User: The target is an HTH merR-type domain-containing protein from Pseudomonadota: MTKQQFLTNAGVEVQTLEFWIEQQWLIPEQTATDMNFSDTDVARAHLIRDLKGDLGVNDEGIDVILHLVDQLHGLRRAFEQLQDDLQRPPSR

The starting design is an 89-residue minibinder: SRRRLRRYERRLKRRFLRRFRRDRRGIRRNPRRLGSAIADNLRRAEDAPGEEAEKLLRVAAGNAKVLTFLKEEVEEFDKRVEKTVSKID

Modelled complex:
């Protein structure tokens, strides 16, 4: 989705998005002409907003939390791959 | 054959557990930084004026709530891993 569509869907102002990109809390896909945002980017923006607004987590805490969430997601994907491989062994 | 299938499954288990143990170590270390940030806020609140102390305590509480949630998510994931890999022998 475009940057404008992302700002609308995530409920985020442009200067906030610029700050989050600068902090590397969001890393949208860069194309030759534009930035592209995914549904994962929207979910991540919702998480950051909830941590700051609802839970009062500070910037240092958000950085740690996002790093942990990324590591957990990576392990979860590897585990899902293991489960798929166990159920679908290769043919001879 | 059942022997060939078991050998394949053991290879999958070993490869996954190698990654799991490596990455799990990182997940265990990273919550320590959040715990240190909580402790720092609590220490600073002891010396701060009332309004600043309240702010520091609210931030510490928010961080602690998230840390508890993440700890629970990791424990649940660990249980799922154990259940799956214990069937492979």
């Amino acid at each position: 989705m475009t940057k404008q569509q992302f700002l609308t869907n995530a409920g985020v102002e442009v200067q906030t998005l610029e700050f989050w990109i600068e902090q590397q809390w969001l890393i949208p896909e860069q194309t030759a002409t534009d930035m592209n945002f995914s549904d994962t980017d929207v979910a991540r923006a919702h998480l950051i907003r909830d941590l700051k607004g609802d839970l009062g987590v500070n910037d240092e805490g958000i950085d740690v939390i996002l790093h942990l969430v990324d590591q957990l997601h990576g392990l979860r994907r590897a585990f899902e791959q293991l489960q798929d491989d166990l159920q679908r062994p290769p043919s001879r | 054959s059942r022997r060939r299938l078991r050998r394949y499954e053991r290879r999958l288990k070993r490869r996954f557990l190698r990654r799991f143990r490596r990455d799990r170590r990182g997940i265990r270390r990273n919550p320590r930084r959040l715990g240190s940030a909580i402790a720092d806020n609590l220490r600073r609140a002891e010396d701060a004026p009332g309004e600043e102390a309240e702010k520091l305590l609210r931030v510490a509480a928010g961080n602690a709530k998230v840390l508890t949630f993440l700890k629970e998510e990791v424990e649940e994931f660990d249980k799922r891993v154990e259940k799956t890999v214990s069937k492979i022998d």

Where do they meet?

Expert: The site is a largely hydrophobic helical surface running through target I65, L68, L72, L75, F79, L82 and L86, with polar Q71 and R76 alongside and loops at either end. The binder lays both of its helices along it. All structures and outcomes discussed here are computed, not measured.

User: What happens with binder P31→L?

Expert: The design ranks far better, and this variant becomes the working design. Both proline and leucine sit against target L68 from helix 1, but now binder I27 also reaches L68 and binder L34 meets target I65. Proline lacks the backbone NH that helices use for hydrogen bonding, so replacing it probably lets this stretch settle against the target.

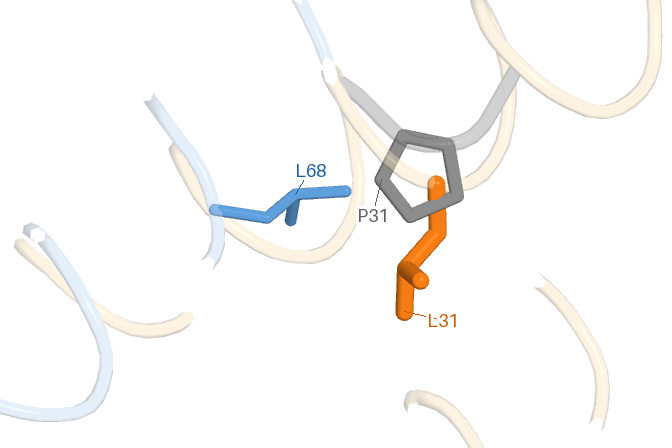
Binder P31→L beside target L68, with the old side chain in gray, the new one in orange and the target in blue. The close-ups each come from a single predicted structure, whose polar contacts are dashed; the discussion ignores those that don't recur across predictions.

User: And V66→N, in helix 2?

Expert: It gives a far poorer predicted binder, so valine stays. Asparagine still touches target I65, and binder K65 and L70 even gain contact with target L55 and I65, respectively. The likely cost is placing a polar amide in hydrophobic surroundings, where it gives up water without finding good hydrogen-bond partners.

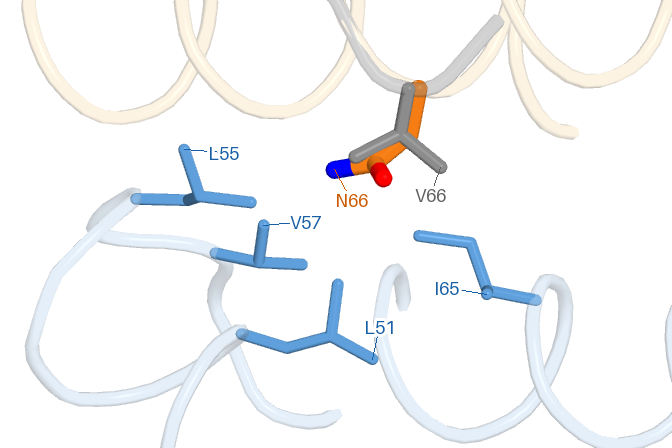
V66→N with target L51, L55, V57 and I65.

User: How does F16→D fare?

Expert: It comes out far behind in the prediction. The phenylalanine on helix 1 rests against target A78, F79 and L82, whereas with aspartate the binder cannot be placed reliably. Trading a large nonpolar ring for a short, charged group presumably removes an anchor from this greasy patch.

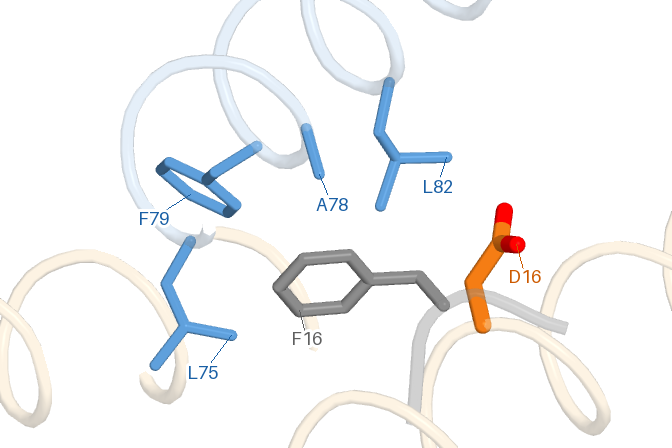
F16→D with target L75, A78, F79 and L82.

User: What about V66→T?

Expert: The modelled interface deteriorates, though less than with asparagine. Threonine has nearly the shape of valine and keeps the contact with target I65, but replaces a methyl group with a hydroxyl. Together, the two substitutions suggest that polarity is the problem at this position.

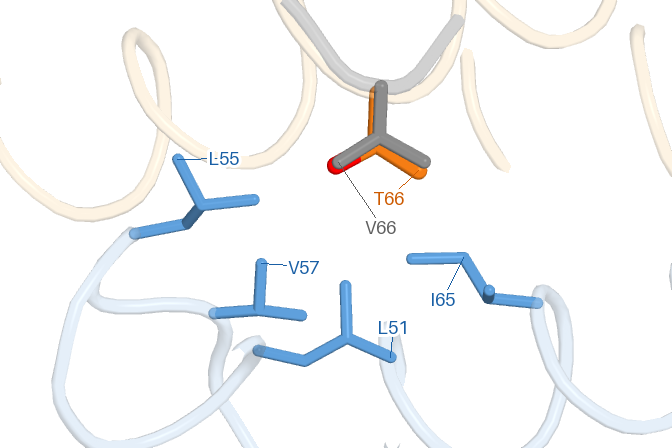
V66→T among target L51, L55, V57 and I65.

User: What does F77→G do?

Expert: The ranking hardly moves, and the working design keeps phenylalanine. Its ring reaches from helix 2 to target L75, R76 and F79, while glycine makes no lasting contact. The contacts do not explain why so large a loss is tolerated.

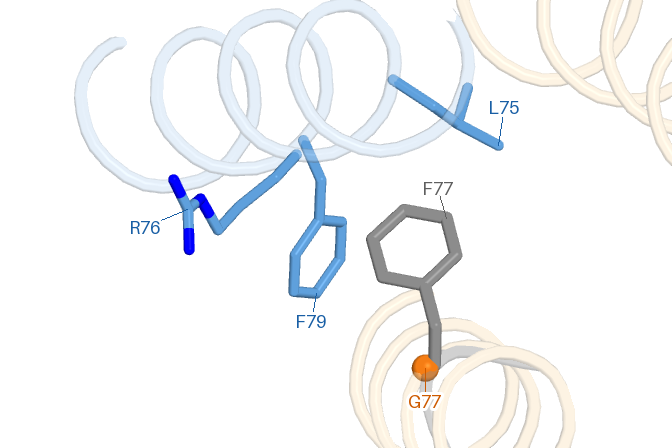
F77→G beside target L75, R76 and F79.

User: And S1→Q, at the binder's N terminus?

Expert: The two versions rank about level, so serine remains. It only grazes target R92, and glutamine has no stable partner on the target. This end of the chain seems to contribute little.

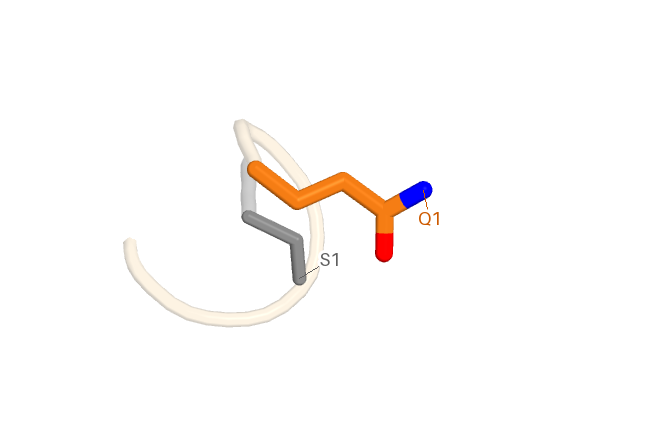
S1→Q, with no target residue near enough to draw.

User: Does L5→F change anything?

Expert: Predicted binding is much the same, and the substitution is left out. Either side chain leans from helix 1 onto P89 in a target loop. The larger ring finds no additional partner.

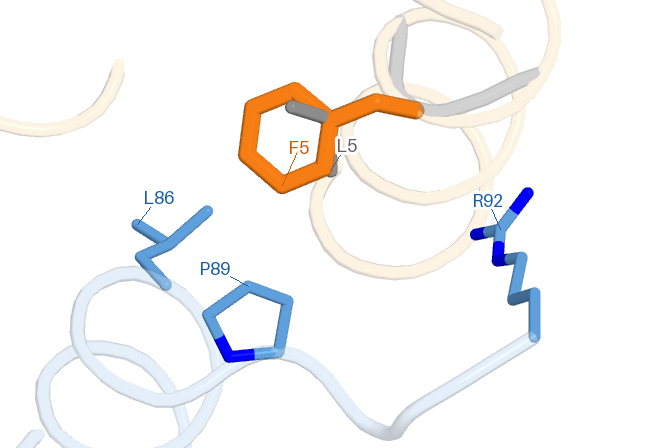
L5→F with target L86, P89 and R92.

User: How about I27→M?

Expert: This step is roughly a tie, leaving isoleucine in place. Both residues lie against target L68, Q71 and L72. Nearby, binder R24 picks up target L75, and binder F77 replaces binder V74 against target L72. Flexible methionine appears to fill the same space with some reshuffling and no net benefit.

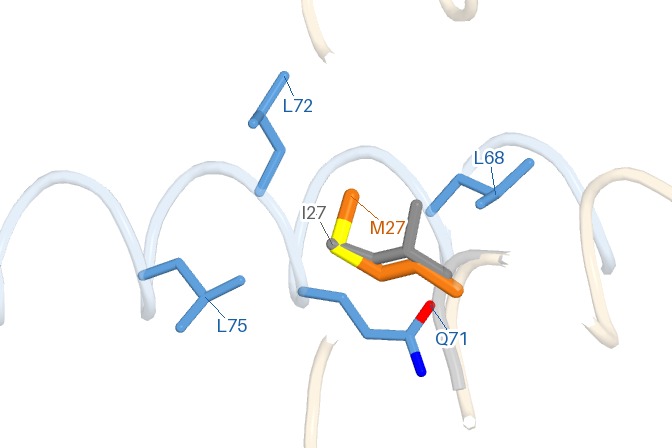
I27→M among target L68, Q71, L72 and L75.

User: What follows from Y8→I?

Expert: It ranks about the same and is not adopted. Tyrosine covers target P89 and P90; isoleucine keeps only P90, while binder R11 gains a hydrogen bond to the backbone of target R92. These changes may offset each other, or this edge of the site may matter little.

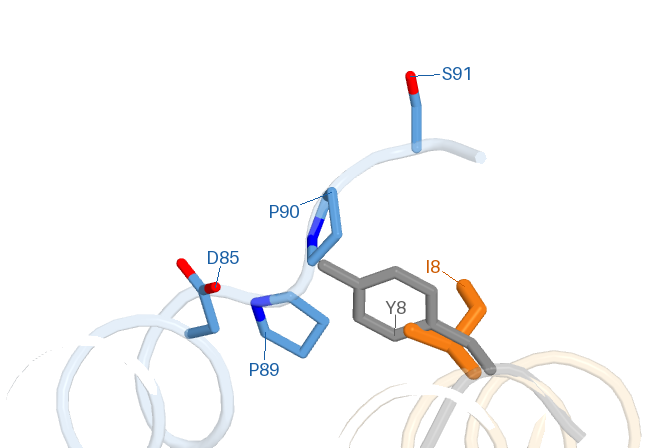
Y8→I with target D85, P89, P90 and S91.

User: And N63→S, in helix 2?

Expert: The modelled interface improves, and serine joins L31 in the working design. Asparagine brushes target V57 and G61, while serine skims only V57. No new contact accounts for the gain, though a smaller side chain may fit more easily where the target's loop meets its helix.

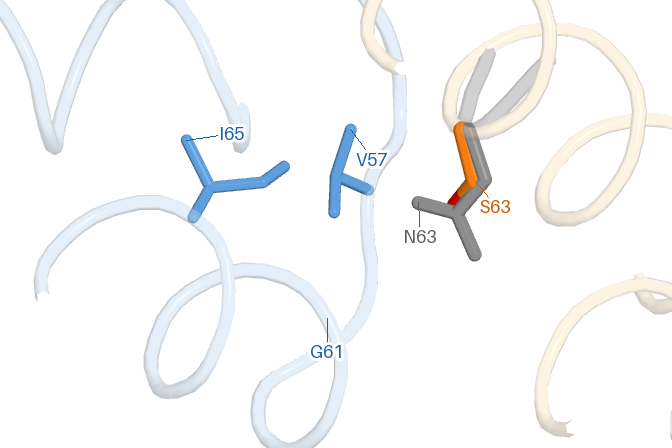
N63→S beside target V57, G61 and I65.

User: What is the effect of N30→V?

Expert: The variant ranks far worse, so asparagine is retained. Both residues touch target V64 and L68, but valine's side chain cannot make asparagine's hydrogen bond to target Q71. Binder R33 and L34 also lose target V64 and I65, respectively, although binder R19 gains target L75. The hydrogen bond plausibly holds this part of helix 1 in position.

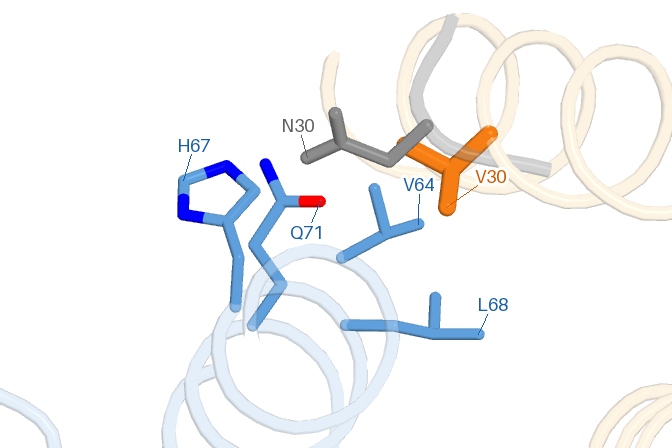
N30→V with target V64, H67, L68 and Q71.

User: Where does I27→V land?

Expert: About even with the working design, which keeps isoleucine. The shorter valine holds on to target Q71 and L72 but no longer reaches L68, and binder F20 parts from target L75. Taken with methionine, this suggests that position 27 accepts nonpolar side chains of somewhat different sizes.

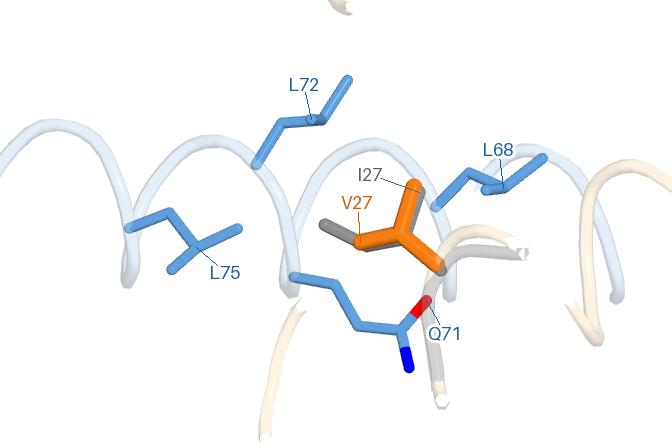
I27→V beside target L68, Q71, L72 and L75.

User: What does F16→D do with S63 present?

Expert: Again it is a far poorer predicted binder. Phenylalanine's fit against target A78, F79 and L82 gives way to a complex with no dependable arrangement. Serine at binder position 63 evidently does not compensate.

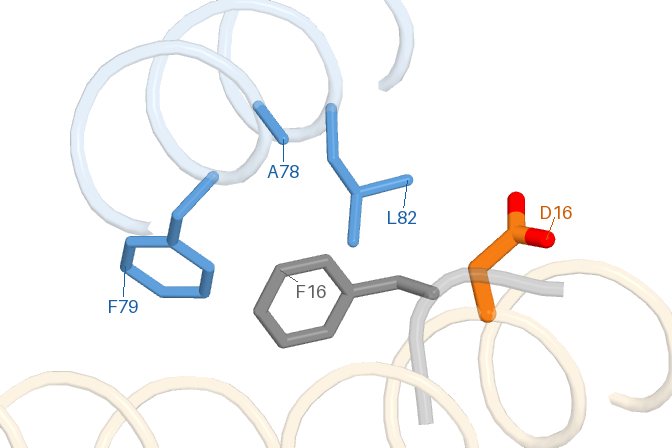
F16→D with target A78, F79 and L82.

User: And T84→L, toward the end of helix 2?

Expert: The prediction is essentially unchanged, so threonine stays. It touches target F79, and leucine extends to L82 and L86 as well. Meanwhile target L86 gains binder K13 but loses binder I88, so the packing may be redistributed more than strengthened.

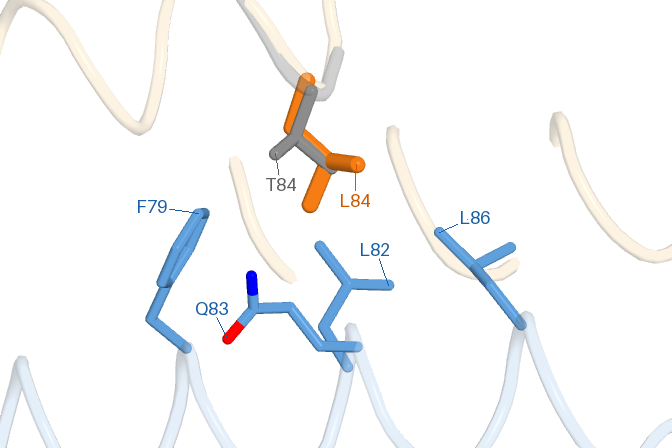
T84→L among target F79, L82, Q83 and L86.

User: How does A37→L compare?

Expert: It comes out ahead in the prediction and enters the working design. Alanine has no persistent contact with the target, whereas leucine reaches from helix 1 to target E60. Glutamate has nonpolar carbons below its charged tip, and leucine may rest against these, extending the interface.

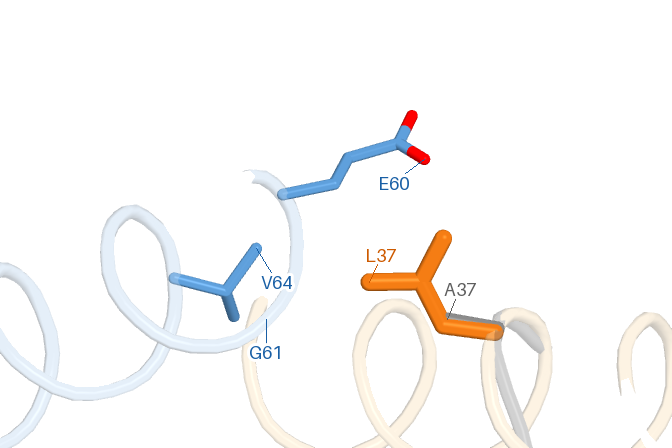
A37→L beside target E60, G61 and V64.

User: What about R24→K?

Expert: Neither version has a clear lead, and arginine remains. It makes only glancing contact with target L75, and lysine makes none that lasts. The swap preserves the positive charge at what looks like a marginal position.

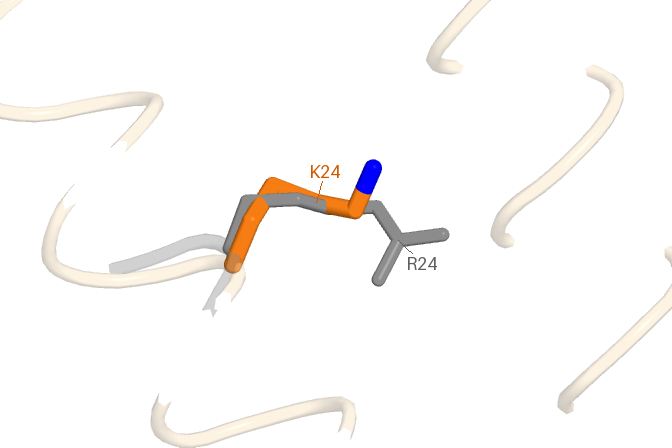
R24→K, with no target residue close enough to show.

User: What comes of R4→Y?

Expert: The ranking holds steady, and tyrosine is not carried forward. Arginine has no consistent target partner, while tyrosine lies against target R92. As with binder positions 1, 5 and 8, altering contacts with the target's tail seems to count for little.

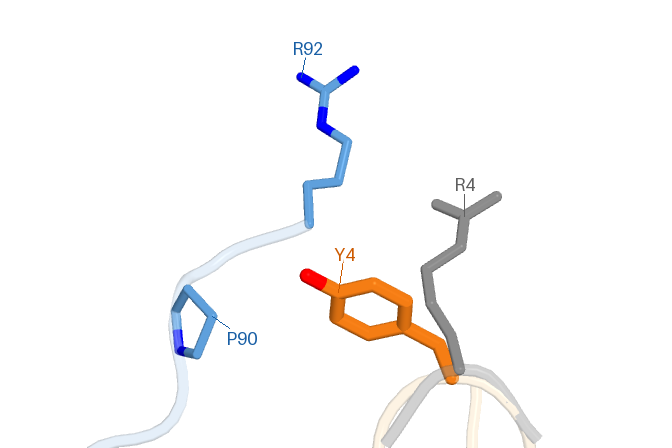
R4→Y with target P90 and R92.

User: And L34→Y?

Expert: That step ranks worse, so leucine stays. Leucine meets target I65; tyrosine keeps that contact and adds target G61 and V64, while binder V66 gains target L51. The wider contact does not itself explain the decline. Possibly the rigid ring crowds the helix, or its hydroxyl is poorly suited to this nonpolar surface.

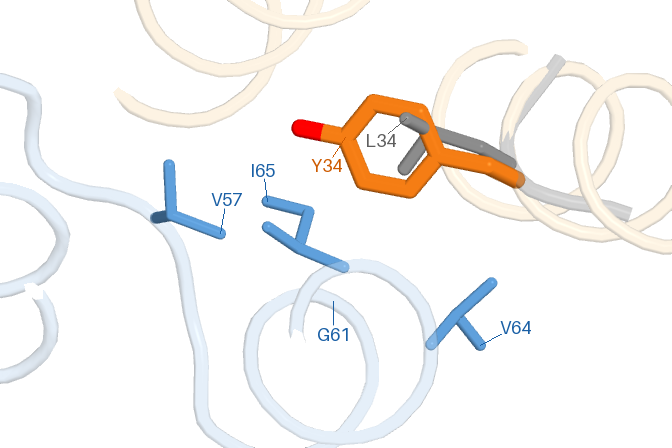
L34→Y among target V57, G61, V64 and I65.

User: How does L31→F turn out?

Expert: It is on a par with the working design, which retains leucine. Both residues sit against target L68, and new contacts of binder R24 with target L75 and binder V66 with target L51 bring no evident advantage. This fits the idea that position 31 benefits from a helix-compatible hydrophobic residue, with some freedom of shape.

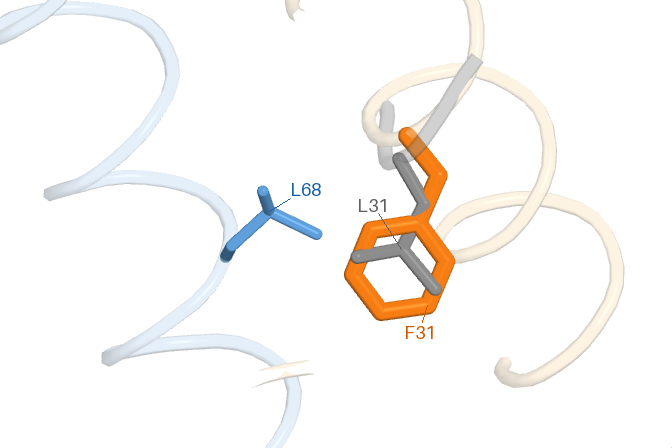
L31→F beside target L68.

User: Which design stands highest overall?

Expert: The one carrying P31→L + A37→L + N63→S, which ranks far better than the start and has a confidently predicted interface. Its sequence is: SRRRLRRYERRLKRRFLRRFRRDRRGIRRNLRRLGSLIADNLRRAEDAPGEEAEKLLRVAAGSAKVLTFLKEEVEEFDKRVEKTVSKID

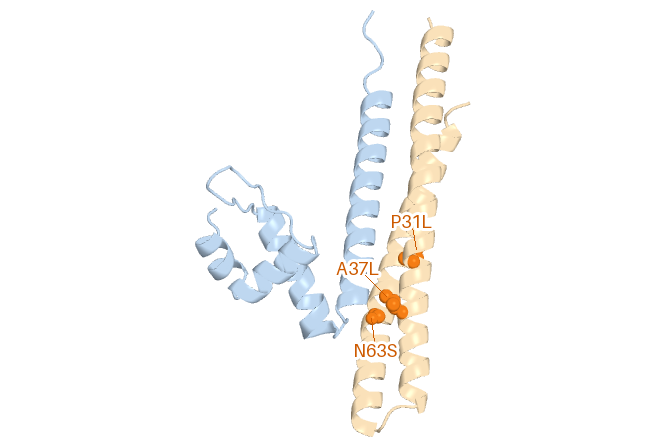
The whole final complex, with the target in pale blue, the binder in pale orange and the side chains from P31→L + A37→L + N63→S as orange spheres.

User: So what does this target want from a binder?

Expert: The predictions favor helices that present nonpolar side chains to its hydrophobic stripe, together with a well-placed polar contact. The positions that appear to carry the interface are binder F16, a large hydrophobic group against target A78, F79 and L82; binder V66, a nonpolar group against target I65; and binder N30, a hydrogen-bond partner for target Q71. They also favor leucine or phenylalanine at binder 31 against target L68, leucine at binder 34 against target I65, leucine at binder 37 reaching target E60, and the smaller serine over asparagine at binder 63.

Binder position 27 tolerates isoleucine, methionine or valine, and the individual substitutions at 1, 4, 5, 8, 24, 77 and 84 make little difference. What the predictions disfavor in the binder is proline at 31, aspartate at 16, polar side chains at 66, valine at 30 and tyrosine at 34. Added contacts alone are a poor guide to predicted binding, since the size and polarity of each side chain must also suit the patch it meets.